Designing a minibinder for an ACT domain-containing protein from Solirubrobacter

Target sequence: MLLLPPGVAPSSVTRLSVQVLDQPGVLLRVLGICQRRGARVLAMTYAADRIELAVSADERHLNLLRGRLEGAVDVLGVVAR

Starting binder sequence: SEAEKRAILVEKLSAILKENRDKIQKLANNTITEKEIEELENKILKMIEALPPSEIAEKAKKDLEAAKKEGSPGSLYKFLKKLANAKLQLEAQ

All structures and outcomes here are predicted by computer rather than measured, and real binding may differ.

Round 1. The mutation K81I, in helix 4 of the binder, is predicted to be severely damaging. The original lysine lies against target L76 and forms a hydrogen bond to the backbone of target E70. With isoleucine, the calculation finds no reliable arrangement of the two proteins, so there are no new contacts to inspect. Isoleucine is shorter, branched and unable to hydrogen bond through its side chain, which suggests that the reach and charged tip of lysine matter here. K81 stays.

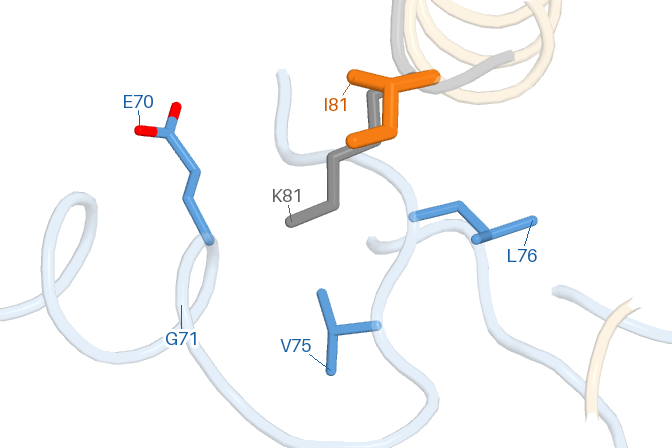
K81I beside target E70, G71, V75 and L76, with the old side chain in gray, the new one in orange and the target's residues in blue. In every panel, a dashed line is a polar contact in that particular model; a bond that most other predictions lack is treated as absent in the text.

Round 2. N85S, one turn further along helix 4, is predicted to be tolerated, scoring about level with the starting design. The asparagine hydrogen bonds to target E70 and to the backbone of target V78, whereas the smaller serine only grazes target G77 and V79. Since these bonds can go at no evident cost, they probably contribute little on balance. A polar group must shed water to bond with a partner, and the exchange often comes out even. The starting design is kept.

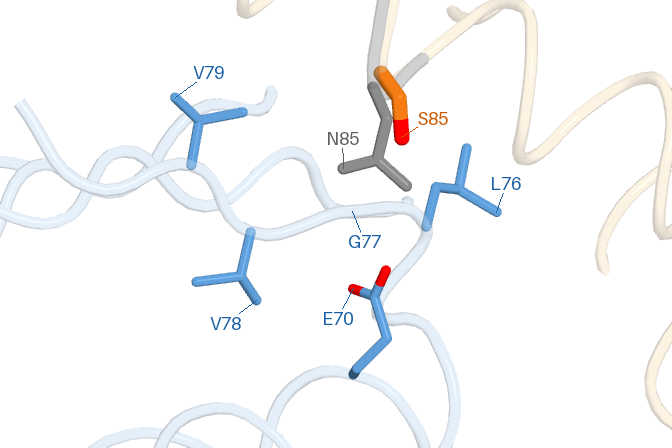
N85S with target E70, L76, G77, V78 and V79.

Round 3. In helix 1 of the binder, R21N has an essentially neutral predicted effect. The arginine rests on target D22 and hydrogen bonds to its backbone, while the asparagine bonds to neighboring target Q23 instead. Elsewhere, binder N85 loses its bond to target E70. This target loop seems able to accept either polar partner, and the mutation is not carried forward.

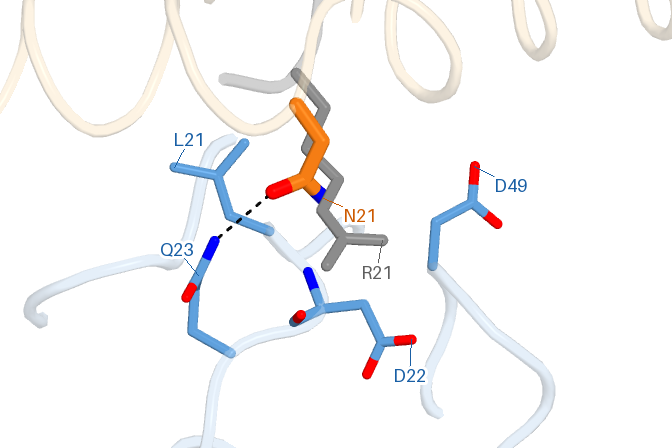
R21N with target L21, D22, Q23 and D49.

Round 4. N85D is predicted to destabilize the complex greatly. The asparagine's bonds to target E70 and V78 give way to a model in which the binder has no dependable placement. Serine gave up those bonds harmlessly, so their loss is an unlikely explanation. Aspartate is nearly the same shape as asparagine but negatively charged, and it would probably be repelled by target E70 and poorly accommodated against the target's backbone. The starting design remains the best so far.

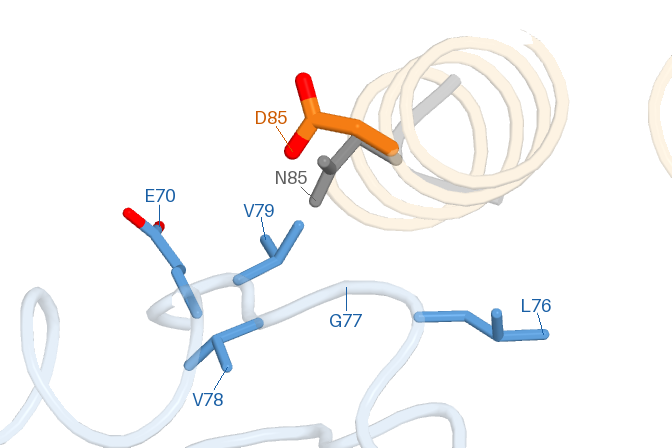
N85D with target E70, L76, G77, V78 and V79.

Round 5. L88M, in helix 4, brings a predicted loss. The binder's leucine sits on the target's strands, among S17, Q19, R50, G77, V78 and V79. Methionine keeps all of these except R50. Helix 1 also changes its contacts: binder L17 trades target Q19 for L76, and binder R21 lets go of target D22. The longer, more flexible methionine may fit less snugly than leucine and nudge the rest of the binder out of position. L88 is retained.

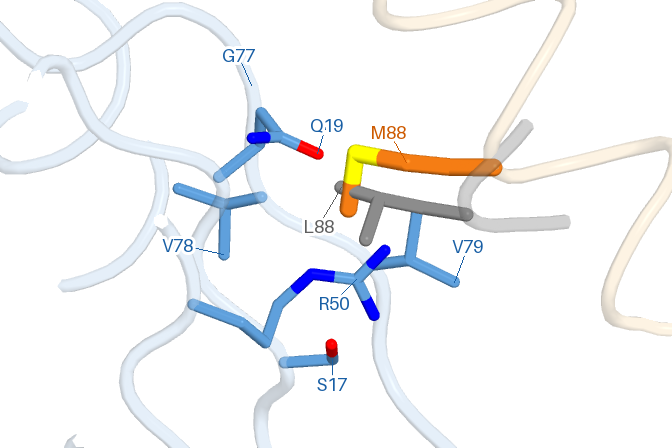
L88M with target S17, Q19, R50, G77, V78 and V79.

Round 6. A84F, also in helix 4, is predicted to be advantageous. The alanine touches target Q19 and L76, while the phenylalanine leans on L76 alone. In helix 1, binder L17 gains contact with target D49 and L76, and binder R21 forms a salt bridge with D49. Meanwhile binder N85 loses its bond to target E70, and binder Q89 eases away from target V79. The aromatic ring plausibly covers the hydrophobic L76 better than a methyl group can, though the new helix 1 contacts may share in the gain. This becomes the best design so far.

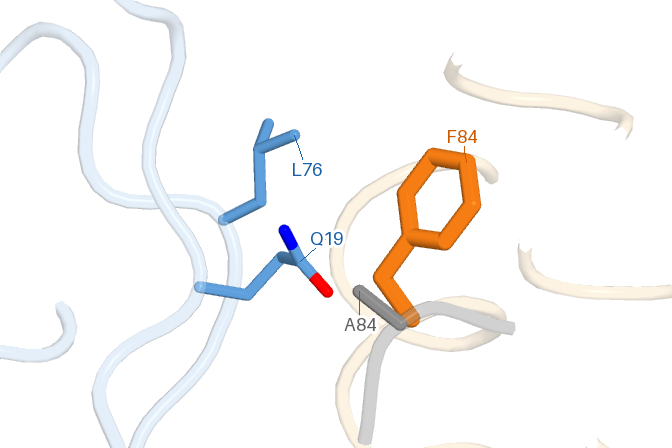
A84F with target Q19 and L76.

Round 7. On this new background, L88Y is strongly disfavored by the calculation. The binder's leucine now nestles against target Q19, G77, V78 and V79, but with tyrosine no trustworthy complex emerges. Target G77 has no side chain, which lets the binder's helix come close to the strand, and a large, rigid ring probably cannot fit in the space that leucine occupies. The design with A84F alone stands.

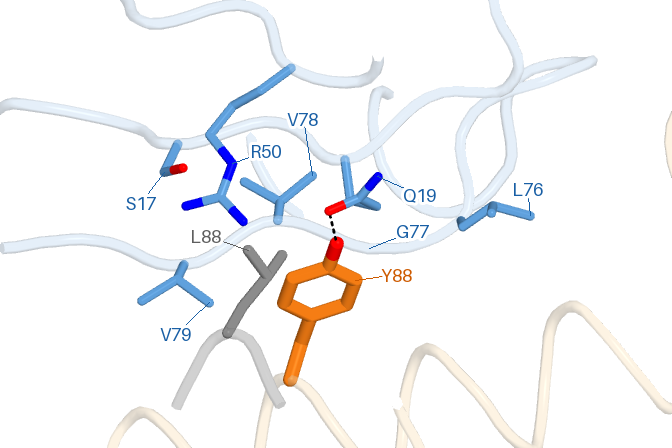
L88Y with target S17, Q19, R50, L76, G77, V78 and V79.

Round 8. Q25L, in helix 1, is predicted to stabilize the complex. Both the old and the new side chain lie against target L21 and Q23. The glutamine's hydrogen bond to target D74, present at the start, has already disappeared, so a hydrophobic replacement gives up little and likely makes a better partner for L21. New contacts also appear in helix 4, where binder Y77 meets target L21 and bonds to the backbone of V73, and binder K81 bonds to the backbone of target A72. Q25L joins A84F in the best design so far.

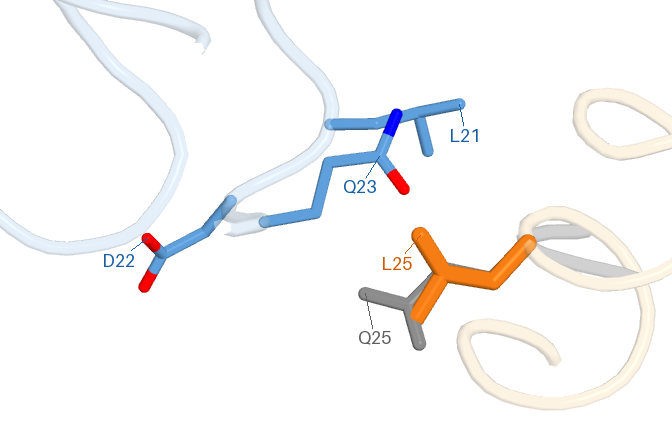
Q25L with target L21, D22 and Q23.

Round 9. The predicted effect of N85T is positive. At this stage the binder's asparagine rests on target G77 and bonds to the backbone of V78. Threonine only brushes target L76, G77, V78 and V79, while binder L88 regains contact with target S17. The threonine's own light contacts do not explain the improvement. A compact, uncharged residue may let the helix settle against the strand, although serine brought no gain on the starting background. N85T is carried forward with A84F and Q25L.

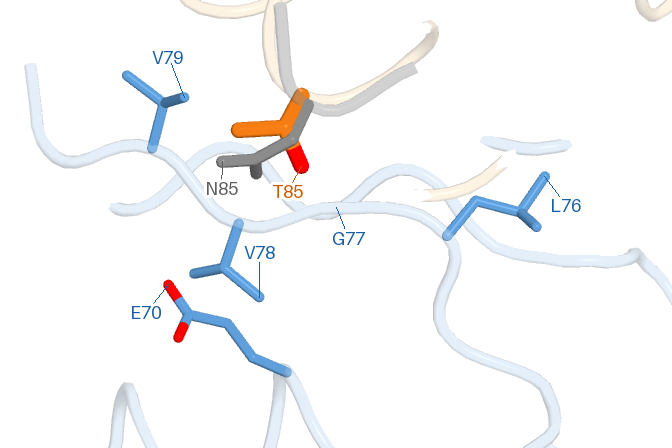
N85T with target E70, L76, G77, V78 and V79.

Round 10. Q89E, near the end of helix 4, makes little predicted difference. Glutamine and glutamate alike make only glancing contact with target V79. A negative charge was very costly at binder position 85, but here it probably stays in water at the rim of the interface. The best design so far keeps Q89.

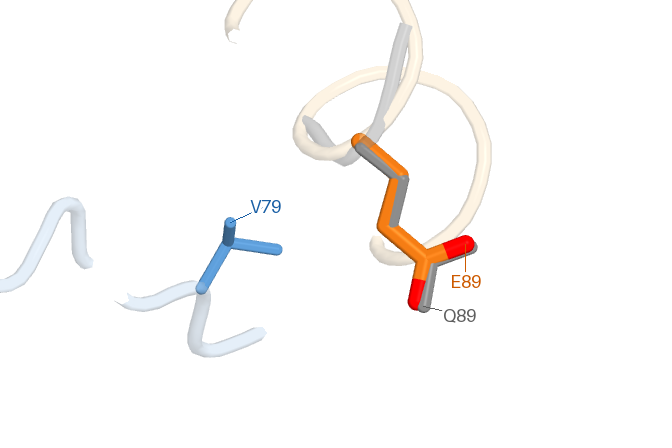
Q89E with target V79.

Round 11. K81P produces a large predicted loss. By now the binder's lysine bonds to the backbone of target E70, A72 and V75 while lying along L76, and the proline variant cannot be docked with any certainty. Proline removes the amino group that makes those bonds and also tends to break helices. Either could be responsible, but the similar result with isoleucine suggests that losing lysine is enough. The mutation is discarded.

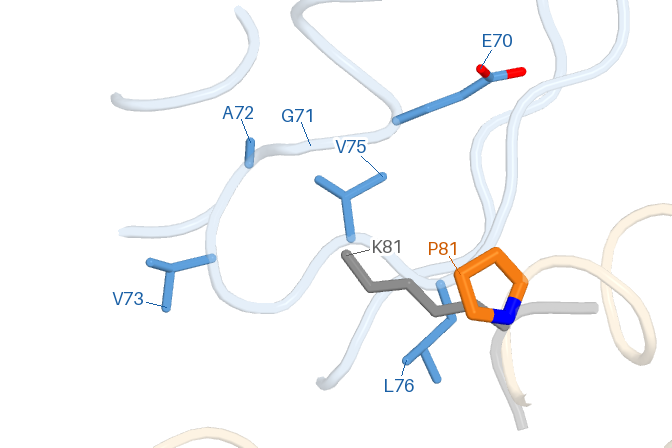
K81P with target E70, G71, A72, V73, V75 and L76.

Round 12. The calculation disfavors F84Q. The binder's phenylalanine contacts only target L76, whereas glutamine touches both L76 and Q19, and binder L88 loses contact with target S17. Alanine also touched both L76 and Q19 and also fared worse than phenylalanine. Together these results suggest that a broad hydrophobic surface over L76 is worth more than reaching an extra neighbor. F84 stays.

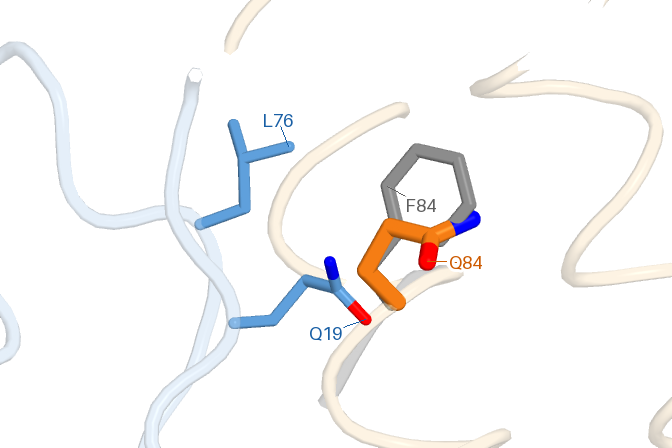
F84Q with target Q19 and L76.

Round 13. For K81M, the predicted effect is strongly negative. In place of the binder lysine's backbone bonds to target E70, A72 and V75 and its contact with L76, the model again offers no settled binding position. This is an informative comparison, because methionine is long, unbranched and comfortable in a helix, much like lysine without its charged tip. That tip is therefore the likely requirement, as an ammonium group suits the backbone carbonyl oxygens exposed where a target helix ends in a loop. K81 is kept.

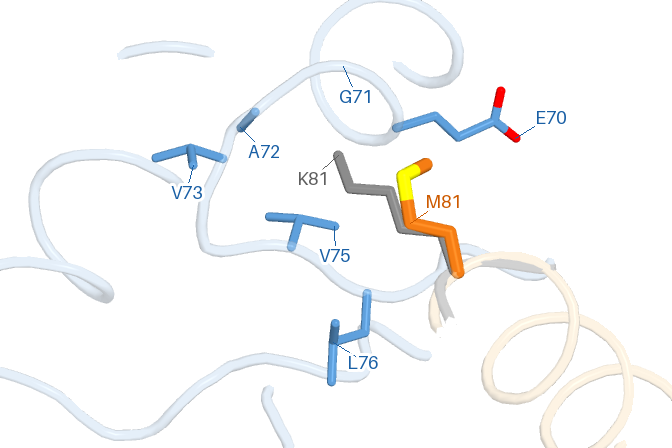
K81M, with the variant laid onto the earlier design's pose, beside target E70, G71, A72, V73, V75 and L76.

Round 14. N29S, on the helix 1 side of the binder, is tolerated, with no clear predicted change. The asparagine hydrogen bonds to target Q23, while serine makes no lasting contact with the target. Elsewhere, binder L88 picks up target R50. The bond to Q23 appears dispensable, perhaps because water can readily replace it. The best design so far is unchanged.

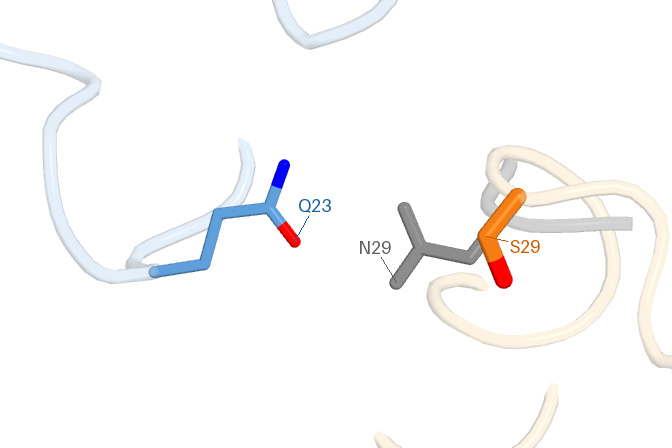
N29S with target Q23.

Round 15. L88I is predicted to be damaging. Isoleucine keeps the binder leucine's contacts with target Q19, G77, V78 and V79 but misses S17. The loss comes even though binder T85 gains a bond to the backbone of target L76 and binder Q89 closes on target V79. Methionine reached S17 and still did worse, so that contact cannot be the whole story. Leucine's particular shape seems to matter, since even its isomer, which branches closer to the backbone, falls short. L88 remains.

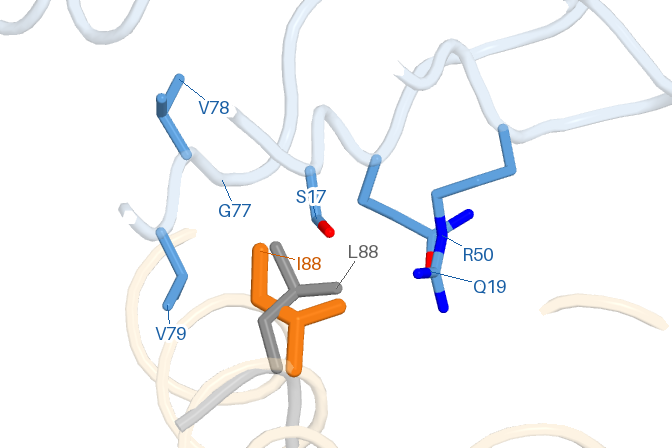
L88I with target S17, Q19, R50, G77, V78 and V79.

Round 16. E91L, at the far end of helix 4, is predicted to destabilize the complex substantially. The binder's glutamate forms a salt bridge with target R50, whereas leucine merely lies against that arginine. Binder F84 gains contact with target Q19, binder L88 gains R50, and the positive charge of binder K87 is no longer close to that of R50. These apparent benefits do not compensate, which suggests that the salt bridge is an important anchor. E91 is retained.

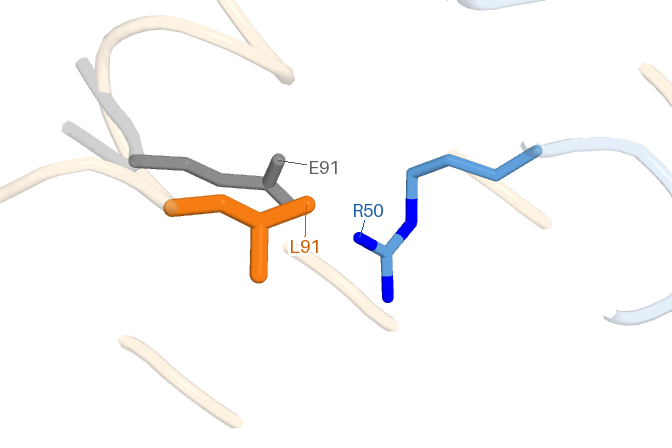
E91L with target R50.

The best design overall carries Q25L, A84F and N85T. It is predicted to be far better than the starting design, and its interface is modelled with confidence.

Final binder sequence: SEAEKRAILVEKLSAILKENRDKILKLANNTITEKEIEELENKILKMIEALPPSEIAEKAKKDLEAAKKEGSPGSLYKFLKKLFTAKLQLEAQ

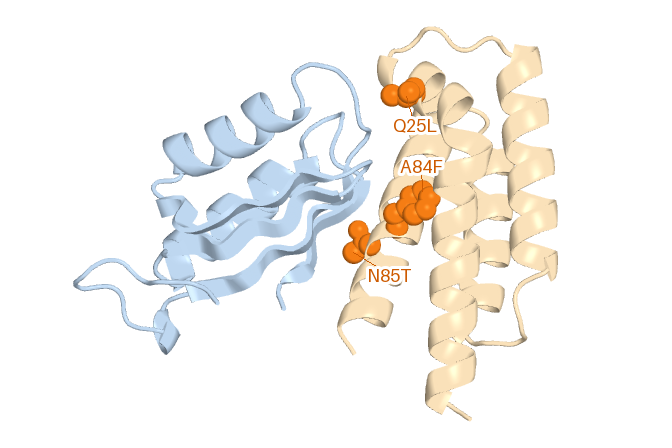
The whole final complex, with the target in pale blue, the binder in pale orange and the side chains that differ from the start as orange spheres.

For this target, the predictions favor a hydrophobic center held by specific charged contacts. On binder helix 4, they favor lysine at 81 for the target backbone at E70, A72 and V75, and glutamate at 91 for target R50. Between these, they prefer phenylalanine at 84 over target L76, a compact, neutral threonine at 85, and leucine at 88 against the strands around target G77. On binder helix 1, leucine at 25 is favored beside target L21, which binder I24 and Y77 also cover, although those two were never varied. Binder positions 21, 29 and 89 each accept the polar alternative tried.

The calculations argue against uncharged replacements for binder K81 or E91, a negative charge at 85, and a small or polar residue at 84. At 88 they disfavor every departure from leucine that was tried, most of all the bulky tyrosine.